The target is the ribosomal silencing factor RsfS from Actinomycetes. Its modelled binding site spans several strands, an adjoining loop and a helical stretch.

Target sequence: MVASPESVQMAEIAVHAARDKLADDVVAIDVSEQLVITDVFVIASADNERQVSAILDEVEDKLREAGYKPVRREGTREGRWALVDYVELVVHIQHAEEREFYALERLWKDCPIIDIPEDAAS

Starting nanobody (VHH): EVQLVESGGGLVQPGRSLTLSCAASGFTVSTSLMGWYRQAPGKQRELVAAIFNKETTYADSVKGRFTISRDNAKNSIYLQMNSLRPEDTALYYCARIDVFAMLHQLVWGQGTQVTVSS

In silico complex, binder last:
Amino acid sequence: MVASPESVQMAEIAVHAARDKLADDVVAIDVSEQLVITDVFVIASADNERQVSAILDEVEDKLREAGYKPVRREGTREGRWALVDYVELVVHIQHAEEREFYALERLWKDCPIIDIPEDAAS
Amino acid sequence: EVQLVESGGGLVQPGRSLTLSCAASGFTVSTSLMGWYRQAPGKQRELVAAIFNKETTYADSVKGRFTISRDNAKNSIYLQMNSLRPEDTALYYCARIDVFAMLHQLVWGQGTQVTVSS
């Protein structure tokens, strides 16, 4: 099973939005073999809580412009992480200092990475 | 009601082994992201090992010494701890981890103490 074309399109929008807000370590992972409903998990890092919020806002804005609405949003008051869930795509933004997150990322080590080239205008 | 009950902790000498157990109720372990965390006195809680589907991951400090496993029939997970060191002394917790929120949304047990000393 592979991520649907629509899920990949949504991931492309999310990845470009995160890069436009200077997110670090942006990756899109095809998790369709591991999860029943979700196809793509986009992960990005930010240097501070304001940047976490800015990246998530841009991701939501660009996906809304493309006609997508989330089913849930999660985060802490402190703003050290946030996610937005579109069912087939989940976008997770975290503070770069969350080292234990990288250990959990290894659970996806055998999942394909979706290659999303840099935008020529970026 | 979601519950996680750890057991198997104790006092052991360096170099010895222990097996921790975690019995889960109120949800199905086989379809969950499950993990073991530990917290030593005065230190932050840290991930030790996690299991989801057929994949496992380990903290670098325990890789090669600890093994996480799952028994779906008993709705339980385990942590086999070999070659124990004094720095492994901690309160060990079983956790269910939200797949997408990861370190940030967890359900915890009460913990089981492991003490490694001469």

Numbering is sequential along each chain, with no antibody scheme. Structures and outcomes alike are computed: a prediction, not an assay, settles each comparison.

## Three mutations in CDR3

Do Ala101Ser, Leu103Gly and His104Lys together hurt binding? No, they are predicted to help greatly, and this mutant becomes the working design.

The starting binder has no reliable placement on the target. Now Lys104 rests against target Trp81 and hydrogen-bonds to target Gln94, suiting lysine's long stem and polar tip. Ser101 grazes target Leu83 and His92, and Gly103 grazes target Leu104. No single mutation can take the credit.

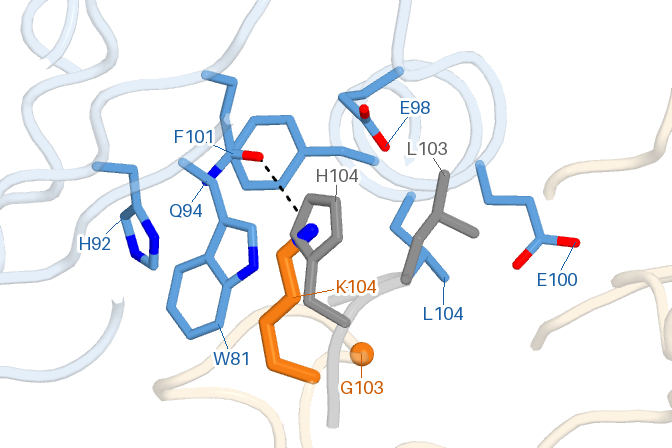
His104Lys and Leu103Gly, with old side chains gray, new ones orange, and target residues including Trp81, Gln94 and Leu104 blue. These views use one predicted model apiece and draw its polar contacts as dashes; some don't hold up in repeat predictions, and the text doesn't count them.

## Position 50

What does Ala50Gly do to complex formation? It is predicted to be strongly disfavoured, so alanine stays.

In CDR2, Ala50 only brushes target Leu104 and Leu107, yet with glycine the binder cannot be reliably placed. Such light contacts hardly explain this; perhaps the methyl group also steadies the binder's own structure.

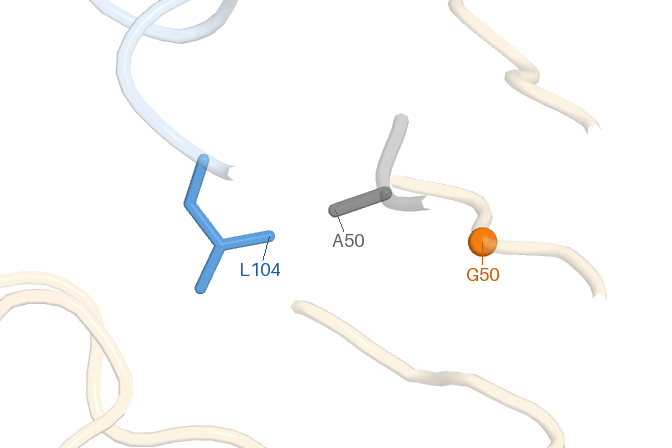
Ala50Gly beside target Leu104.

## Leucine at 102

What happens when the binder carries Met102Leu? Predicted binding deteriorates sharply, and methionine stays.

In CDR3, Met102 nestles among target Phe41, His92, Phe101, Leu104 and Glu105. Leucine keeps only His92 and Phe101 of these and adds target Trp108, so its branched shape may fit poorly. Binder Asp60 gains a salt bridge to target Arg106, while binder Thr57 and Lys104 lose hydrogen bonds.

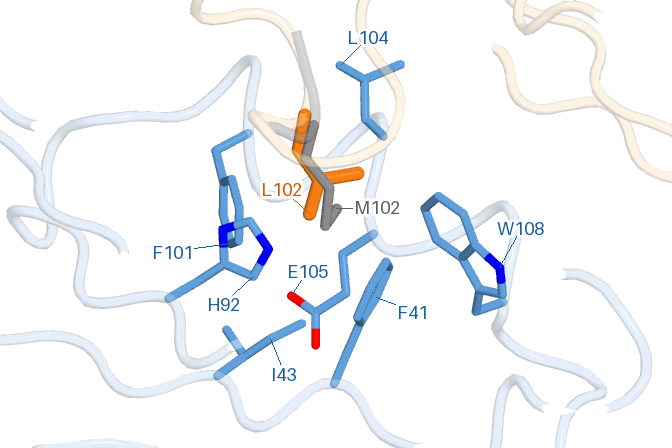
Met102Leu among target Phe41, His92, Phe101 and Trp108.

## Positions 99 and 104

Is Val99Leu with Lys104Tyr a downgrade from the working design? Yes, a large predicted downgrade, and neither is kept.

In CDR3, Leu99 adds target Phe41 to valine's partners, Leu35 and Trp108. Tyr104 spreads over target Trp81, His92, Glu98 and Phe101 but lacks lysine's hydrogen bond to Gln94. Binder Thr57 also loses its bond to target Arg106. Extra packing apparently need not make up for lost polar contacts.

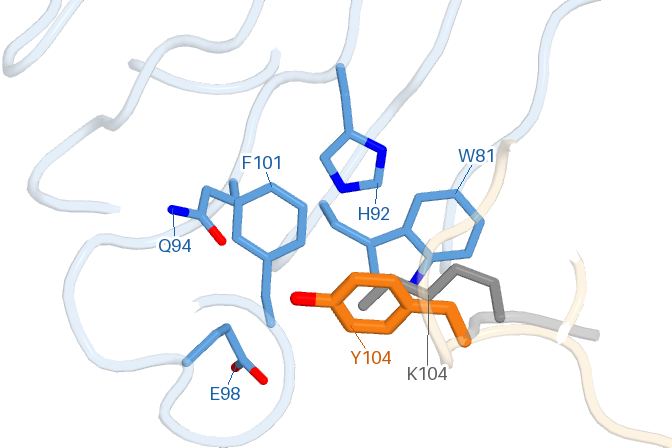
Lys104Tyr near target Trp81, His92, Gln94 and Phe101.

## Position 100

How does Phe100Leu affect the favourability of binding? It goes up in the prediction, and Leu100 joins the working design.

This CDR3 side chain shifts from Leu35 in the target's loop to Phe41 on a target strand, keeping its backbone hydrogen bond to target His92. A smaller, nonaromatic hydrophobe may settle more easily against the strand.

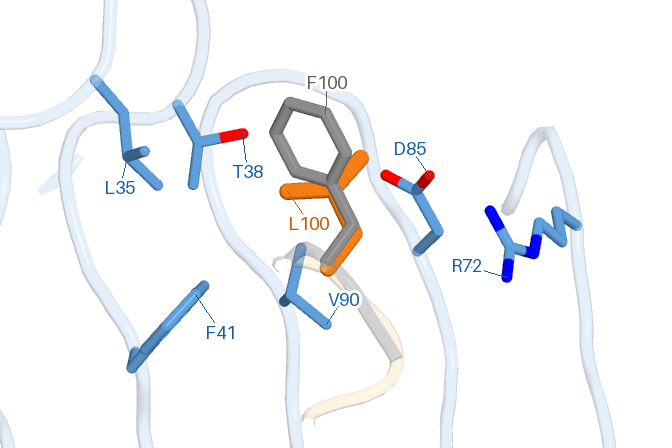
Phe100Leu near target Leu35, Thr38 and Phe41.

## Proline at 102

Does Met102Pro hurt binding? No, it is predicted to be essentially neutral, though the working design keeps methionine.

Proline retains only target His92 and Leu104 from methionine's partners. Binder Leu47 and Thr57 lose contacts with the helical stretch, while binder Lys104 gains a salt bridge to target Glu74. That bridge, or a stiffer loop, may compensate. Packing alone evidently does not decide what this position tolerates.

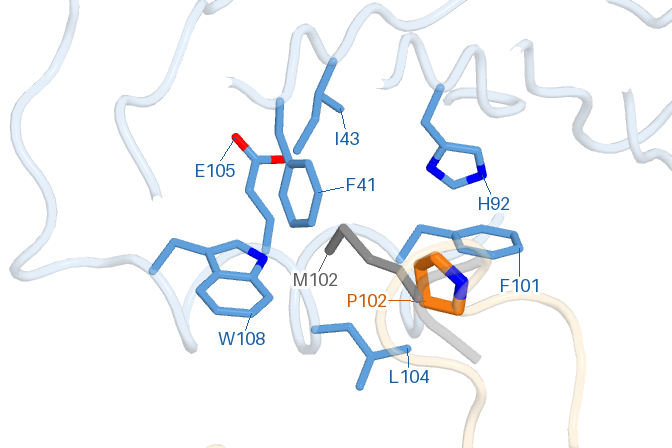
Met102Pro among target Phe41, His92 and Leu104.

## Positions 50, 99 and 104

How should complex formation respond to Ala50Ile, Val99Leu and Lys104Leu? It is predicted to be strongly disfavoured, and all three are dropped.

Beforehand, Ala50 skims the target's helical leucines, Val99 meets target Leu35 and Trp108, and Lys104 engages target Trp81, Gln94 and Glu98. The mutant has no trustworthy pose. Crowding or the loss of lysine's polar tip could be responsible.

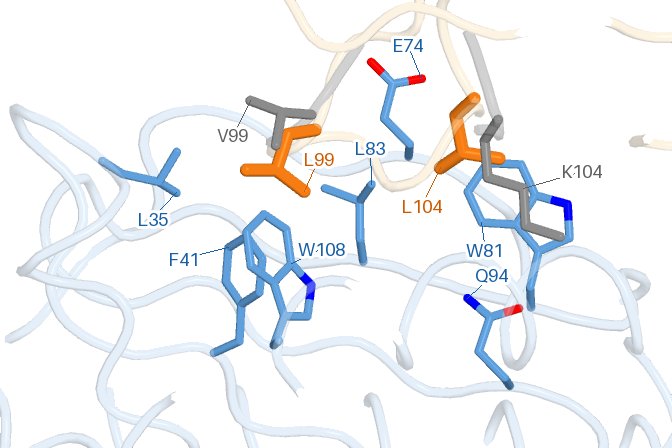
Lys104Leu and Val99Leu laid onto the earlier design's pose, near target Leu35, Trp81, Gln94 and Trp108.

## Positions 97, 100 and 101

What becomes of binding with Ile97Val, Leu100Tyr and Ser101Leu in CDR3? It is expected to deteriorate, so the working design stands.

The shorter Val97 scarcely reaches target Leu104, which isoleucine presses against. Tyr100 leaves target Phe41 and the His92 hydrogen bond for the target's loop at Leu35, Ile37 and Thr38. Leu101 meets target Arg72 and Leu83 more fully than serine, but binder Asp98 loses its salt bridge to that arginine. The strand-facing part of CDR3 may be displaced.

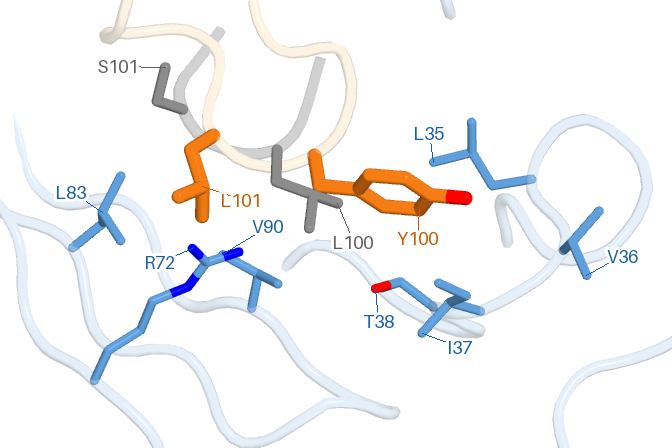
Leu100Tyr and Ser101Leu near target Leu35, Thr38, Arg72 and Leu83.

## Position 33

Should Leu33Val count as a downgrade? Yes, the predicted loss is large, and leucine stays.

In CDR1, Leu33 leans on target Leu107, which valine only just reaches. Binder Thr57 and Met102 also lose their packing against target Leu104, despite new contacts elsewhere. Leucine's extra length may help seat the binder along the helical stretch.

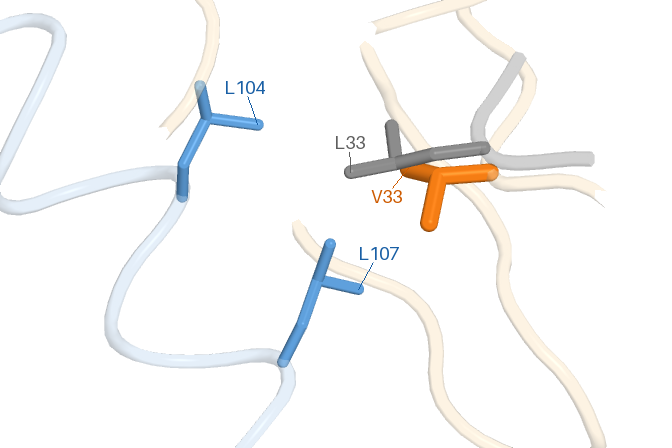
Leu33Val beside target Leu104 and Leu107.

## Positions 55 and 105

Does binding become more or less favourable with Glu55Asn and Gln105Ile? More favourable, by prediction, and both are carried forward.

In CDR2, Glu55 forms a salt bridge with target Lys109 but sits near the negative target Asp110. Neutral Asn55 hydrogen-bonds to target Gln34 and the backbone of target Leu107, still packing against that leucine. In CDR3, Ile105 gives up glutamine's hydrogen bond to target Glu74 and finds no lasting partner. Binder Lys104 pairs with that glutamate, leaving target Trp81 and Gln94. Relieved repulsion and new bonds plausibly help, but neither mutation is tested alone.

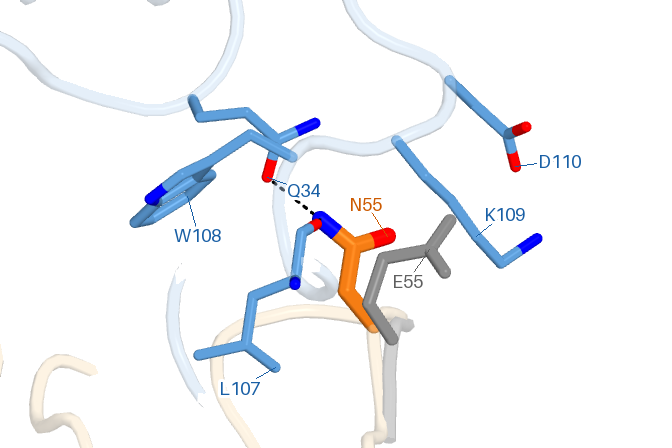
Glu55Asn near target Gln34, Leu107, Lys109 and Asp110.

## Positions 98 and 102

Would Asp98Trp with Met102Leu hurt binding? Yes, predicted binding suffers, and neither is kept.

Trp98 removes a negative charge near target Glu74 and lies against target Arg72, Glu74 and Leu83. Leu102, however, loses target Phe41, Leu104, Glu105 and Trp108 while gaining Ile43. Leucine already fares badly alone, so tryptophan's own effect remains unclear.

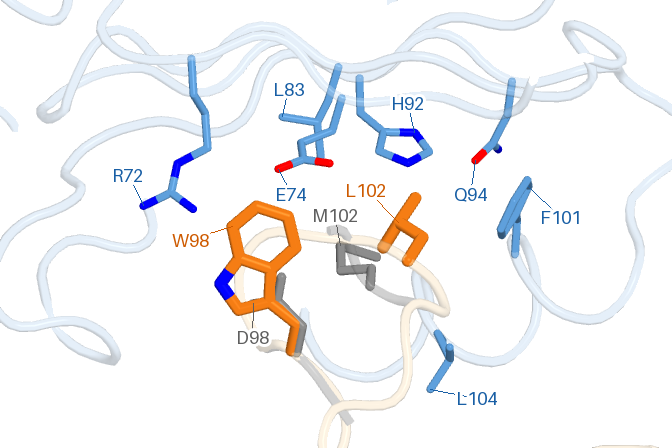
Met102Leu and Asp98Trp near target Arg72, Glu74, His92 and Phe101.

## Positions 57 and 102

What would you expect of complex formation with Thr57Tyr and Met102Trp? It is predicted to be strongly disfavoured, so both are dropped.

In CDR2, Thr57 hydrogen-bonds to target Arg106 and the backbone of target Ala103. Tyrosine touches both but bonds to neither. Trp102 keeps most of methionine's partners, trading target His92 for Ile43. Binder Leu47 and Tyr58 lose backbone hydrogen bonds, suggesting that the added bulk pries the surfaces apart.

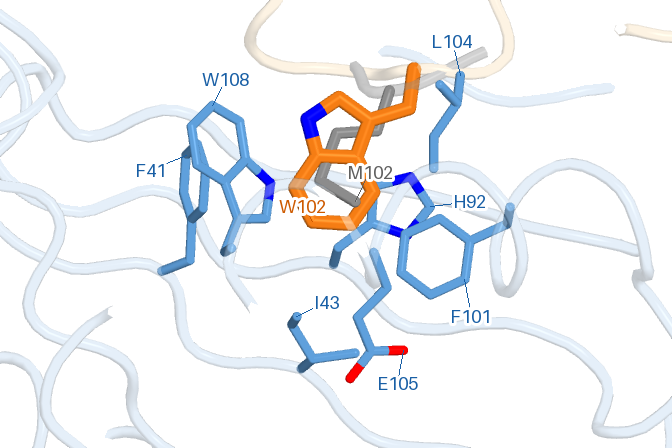
Met102Trp among target Phe41, Ile43, His92 and Trp108.

## Positions 52, 57 and 99

How does binding fare with Phe52Ser, Thr57Lys and Val99Phe? It is predicted to deteriorate greatly, leaving the working design unchanged.

Phe52 in CDR2 and Val99 both cover target Leu35 and Trp108, while Thr57 fits against the helical stretch. No dependable pose emerges for the mutant. Removing one aromatic ring while enlarging the other two side chains may spoil the fit.

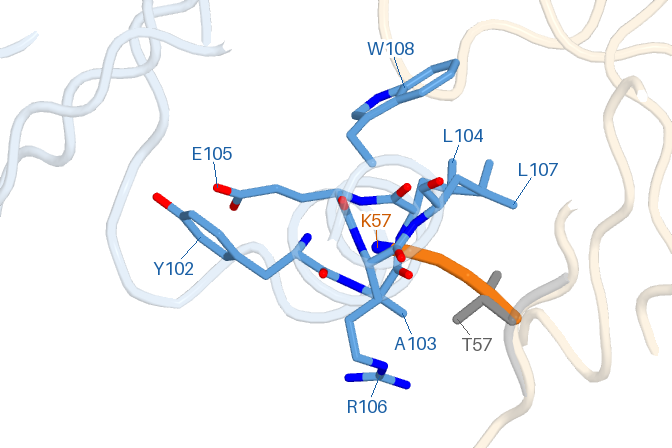
Thr57Lys laid onto the earlier design's pose, near target Ala103, Arg106 and Leu107.

## Positions 55 and 100

Is Asn55His with Leu100Arg a step down? Yes, a predicted downgrade, and neither is retained.

His55 keeps the hydrogen bond to target Gln34 but loses target Leu107. Arg100 leaves target Phe41 for Ile37, hydrogen-bonds to target Thr38 and forms a salt bridge with target Asp85, yet lies near the positive target Arg72. Repulsion and lost packing may outweigh the new bonds.

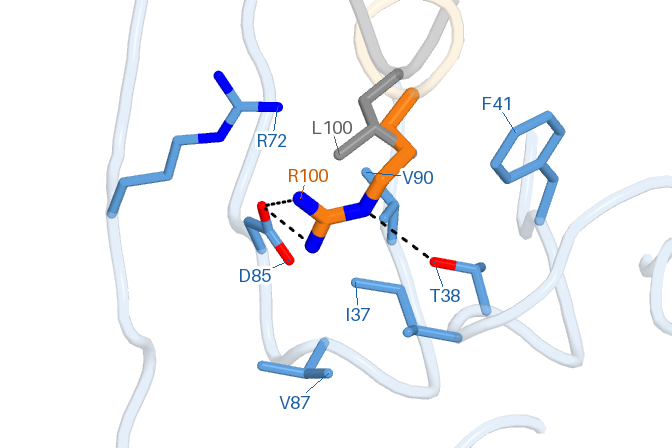
Leu100Arg near target Thr38, Phe41, Arg72 and Asp85.

## Glutamine at 102

Which way does Met102Gln move the favourability of binding? Down, in the prediction, so methionine stays.

Glutamine hydrogen-bonds to target Trp108 but keeps only Phe41 and Trp108 of methionine's packing partners. The backbone bond to target His92 passes from binder Leu100 to Ser101. Although similar in length, a polar amide probably suits this largely hydrophobic pocket less well.

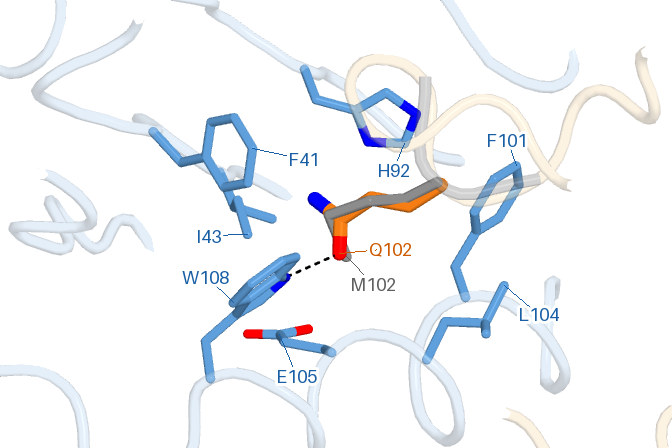
Met102Gln among target Phe41, His92 and Trp108.

## Positions 100 and 102

Do Leu100Tyr and Met102Lys harm binding? Yes, predicted binding suffers badly, and both are dropped.

Tyr100 keeps target Phe41 and adds Leu35 and Thr38, but loses the backbone bond to target His92. Lys102 touches only target Ile43 and His92, and binder Phe52 and Asn55 let go of target Gln34. A charge in methionine's pocket may be costly, though tyrosine could share the blame.

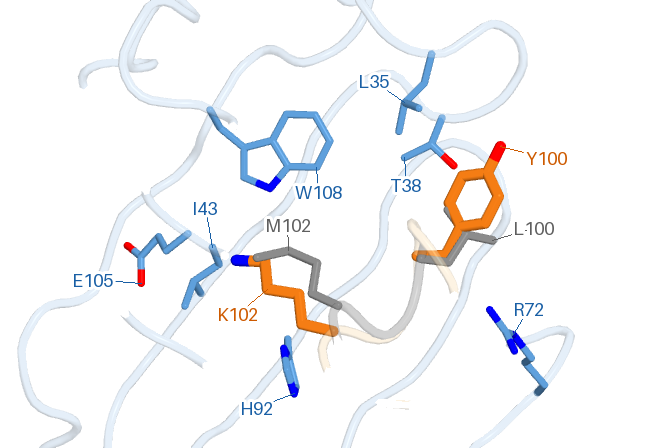
Met102Lys and Leu100Tyr near target Leu35, Thr38, Ile43 and His92.

## Positions 53 and 57

What do Asn53Gly and Thr57Ser mean for complex formation? It is predicted to be disfavoured, and neither is kept.

Glycine removes Asn53's hydrogen bonds to the side chain and backbone of target Gln34. Serine keeps the bond to target Ala103 and contact with Leu107, but loses packing against target Ala103 and Leu104 and the bond to Arg106. Either loss could loosen CDR2.

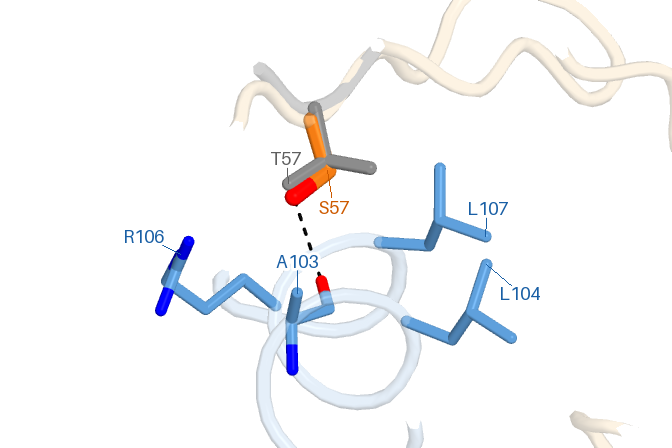
Thr57Ser near target Ala103, Leu104, Arg106 and Leu107.

## What this target wants

The best design overall carries Glu55Asn, Phe100Leu, Ala101Ser, Leu103Gly, His104Lys and Gln105Ile. It has a confidently modelled interface and is predicted to bind far better than the start.

Its sequence: EVQLVESGGGLVQPGRSLTLSCAASGFTVSTSLMGWYRQAPGKQRELVAAIFNKNTTYADSVKGRFTISRDNAKNSIYLQMNSLRPEDTALYYCARIDVLSMGKILVWGQGTQVTVSS

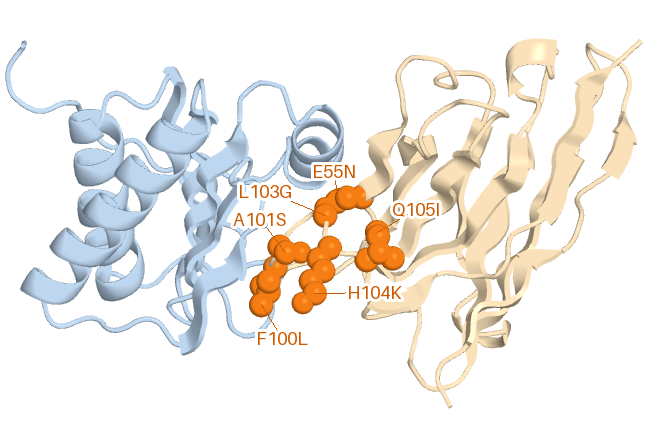
The whole final complex, with the target pale blue, the binder pale orange and side chains that differ from the start as orange spheres.

The predictions favour hydrophobic cover for target Leu104 and Leu107, from binder Leu33, Ile97 and framework Leu47, and for target Leu35 and Trp108, from binder Phe52 and Val99. Against target Phe41 and His92, they favour leucine at binder position 100 and methionine at 102, where proline is the only tested substitute to hold level.

Around this core they favour compact polar groups: binder Asn53 and Asn55 at target Gln34, and Thr57 at target Ala103 and Arg106. Binder Lys104 supplies a positive charge for target Glu74. These polar preferences rest on combined mutations and are less certain.

The predictions argue against shrinking binder Leu33 or Ala50 and against leucine or glutamine at 102. More tentatively, they disfavour bulky aromatics or positive charges at binder positions 57, 100 and 102, even where those bring new contacts.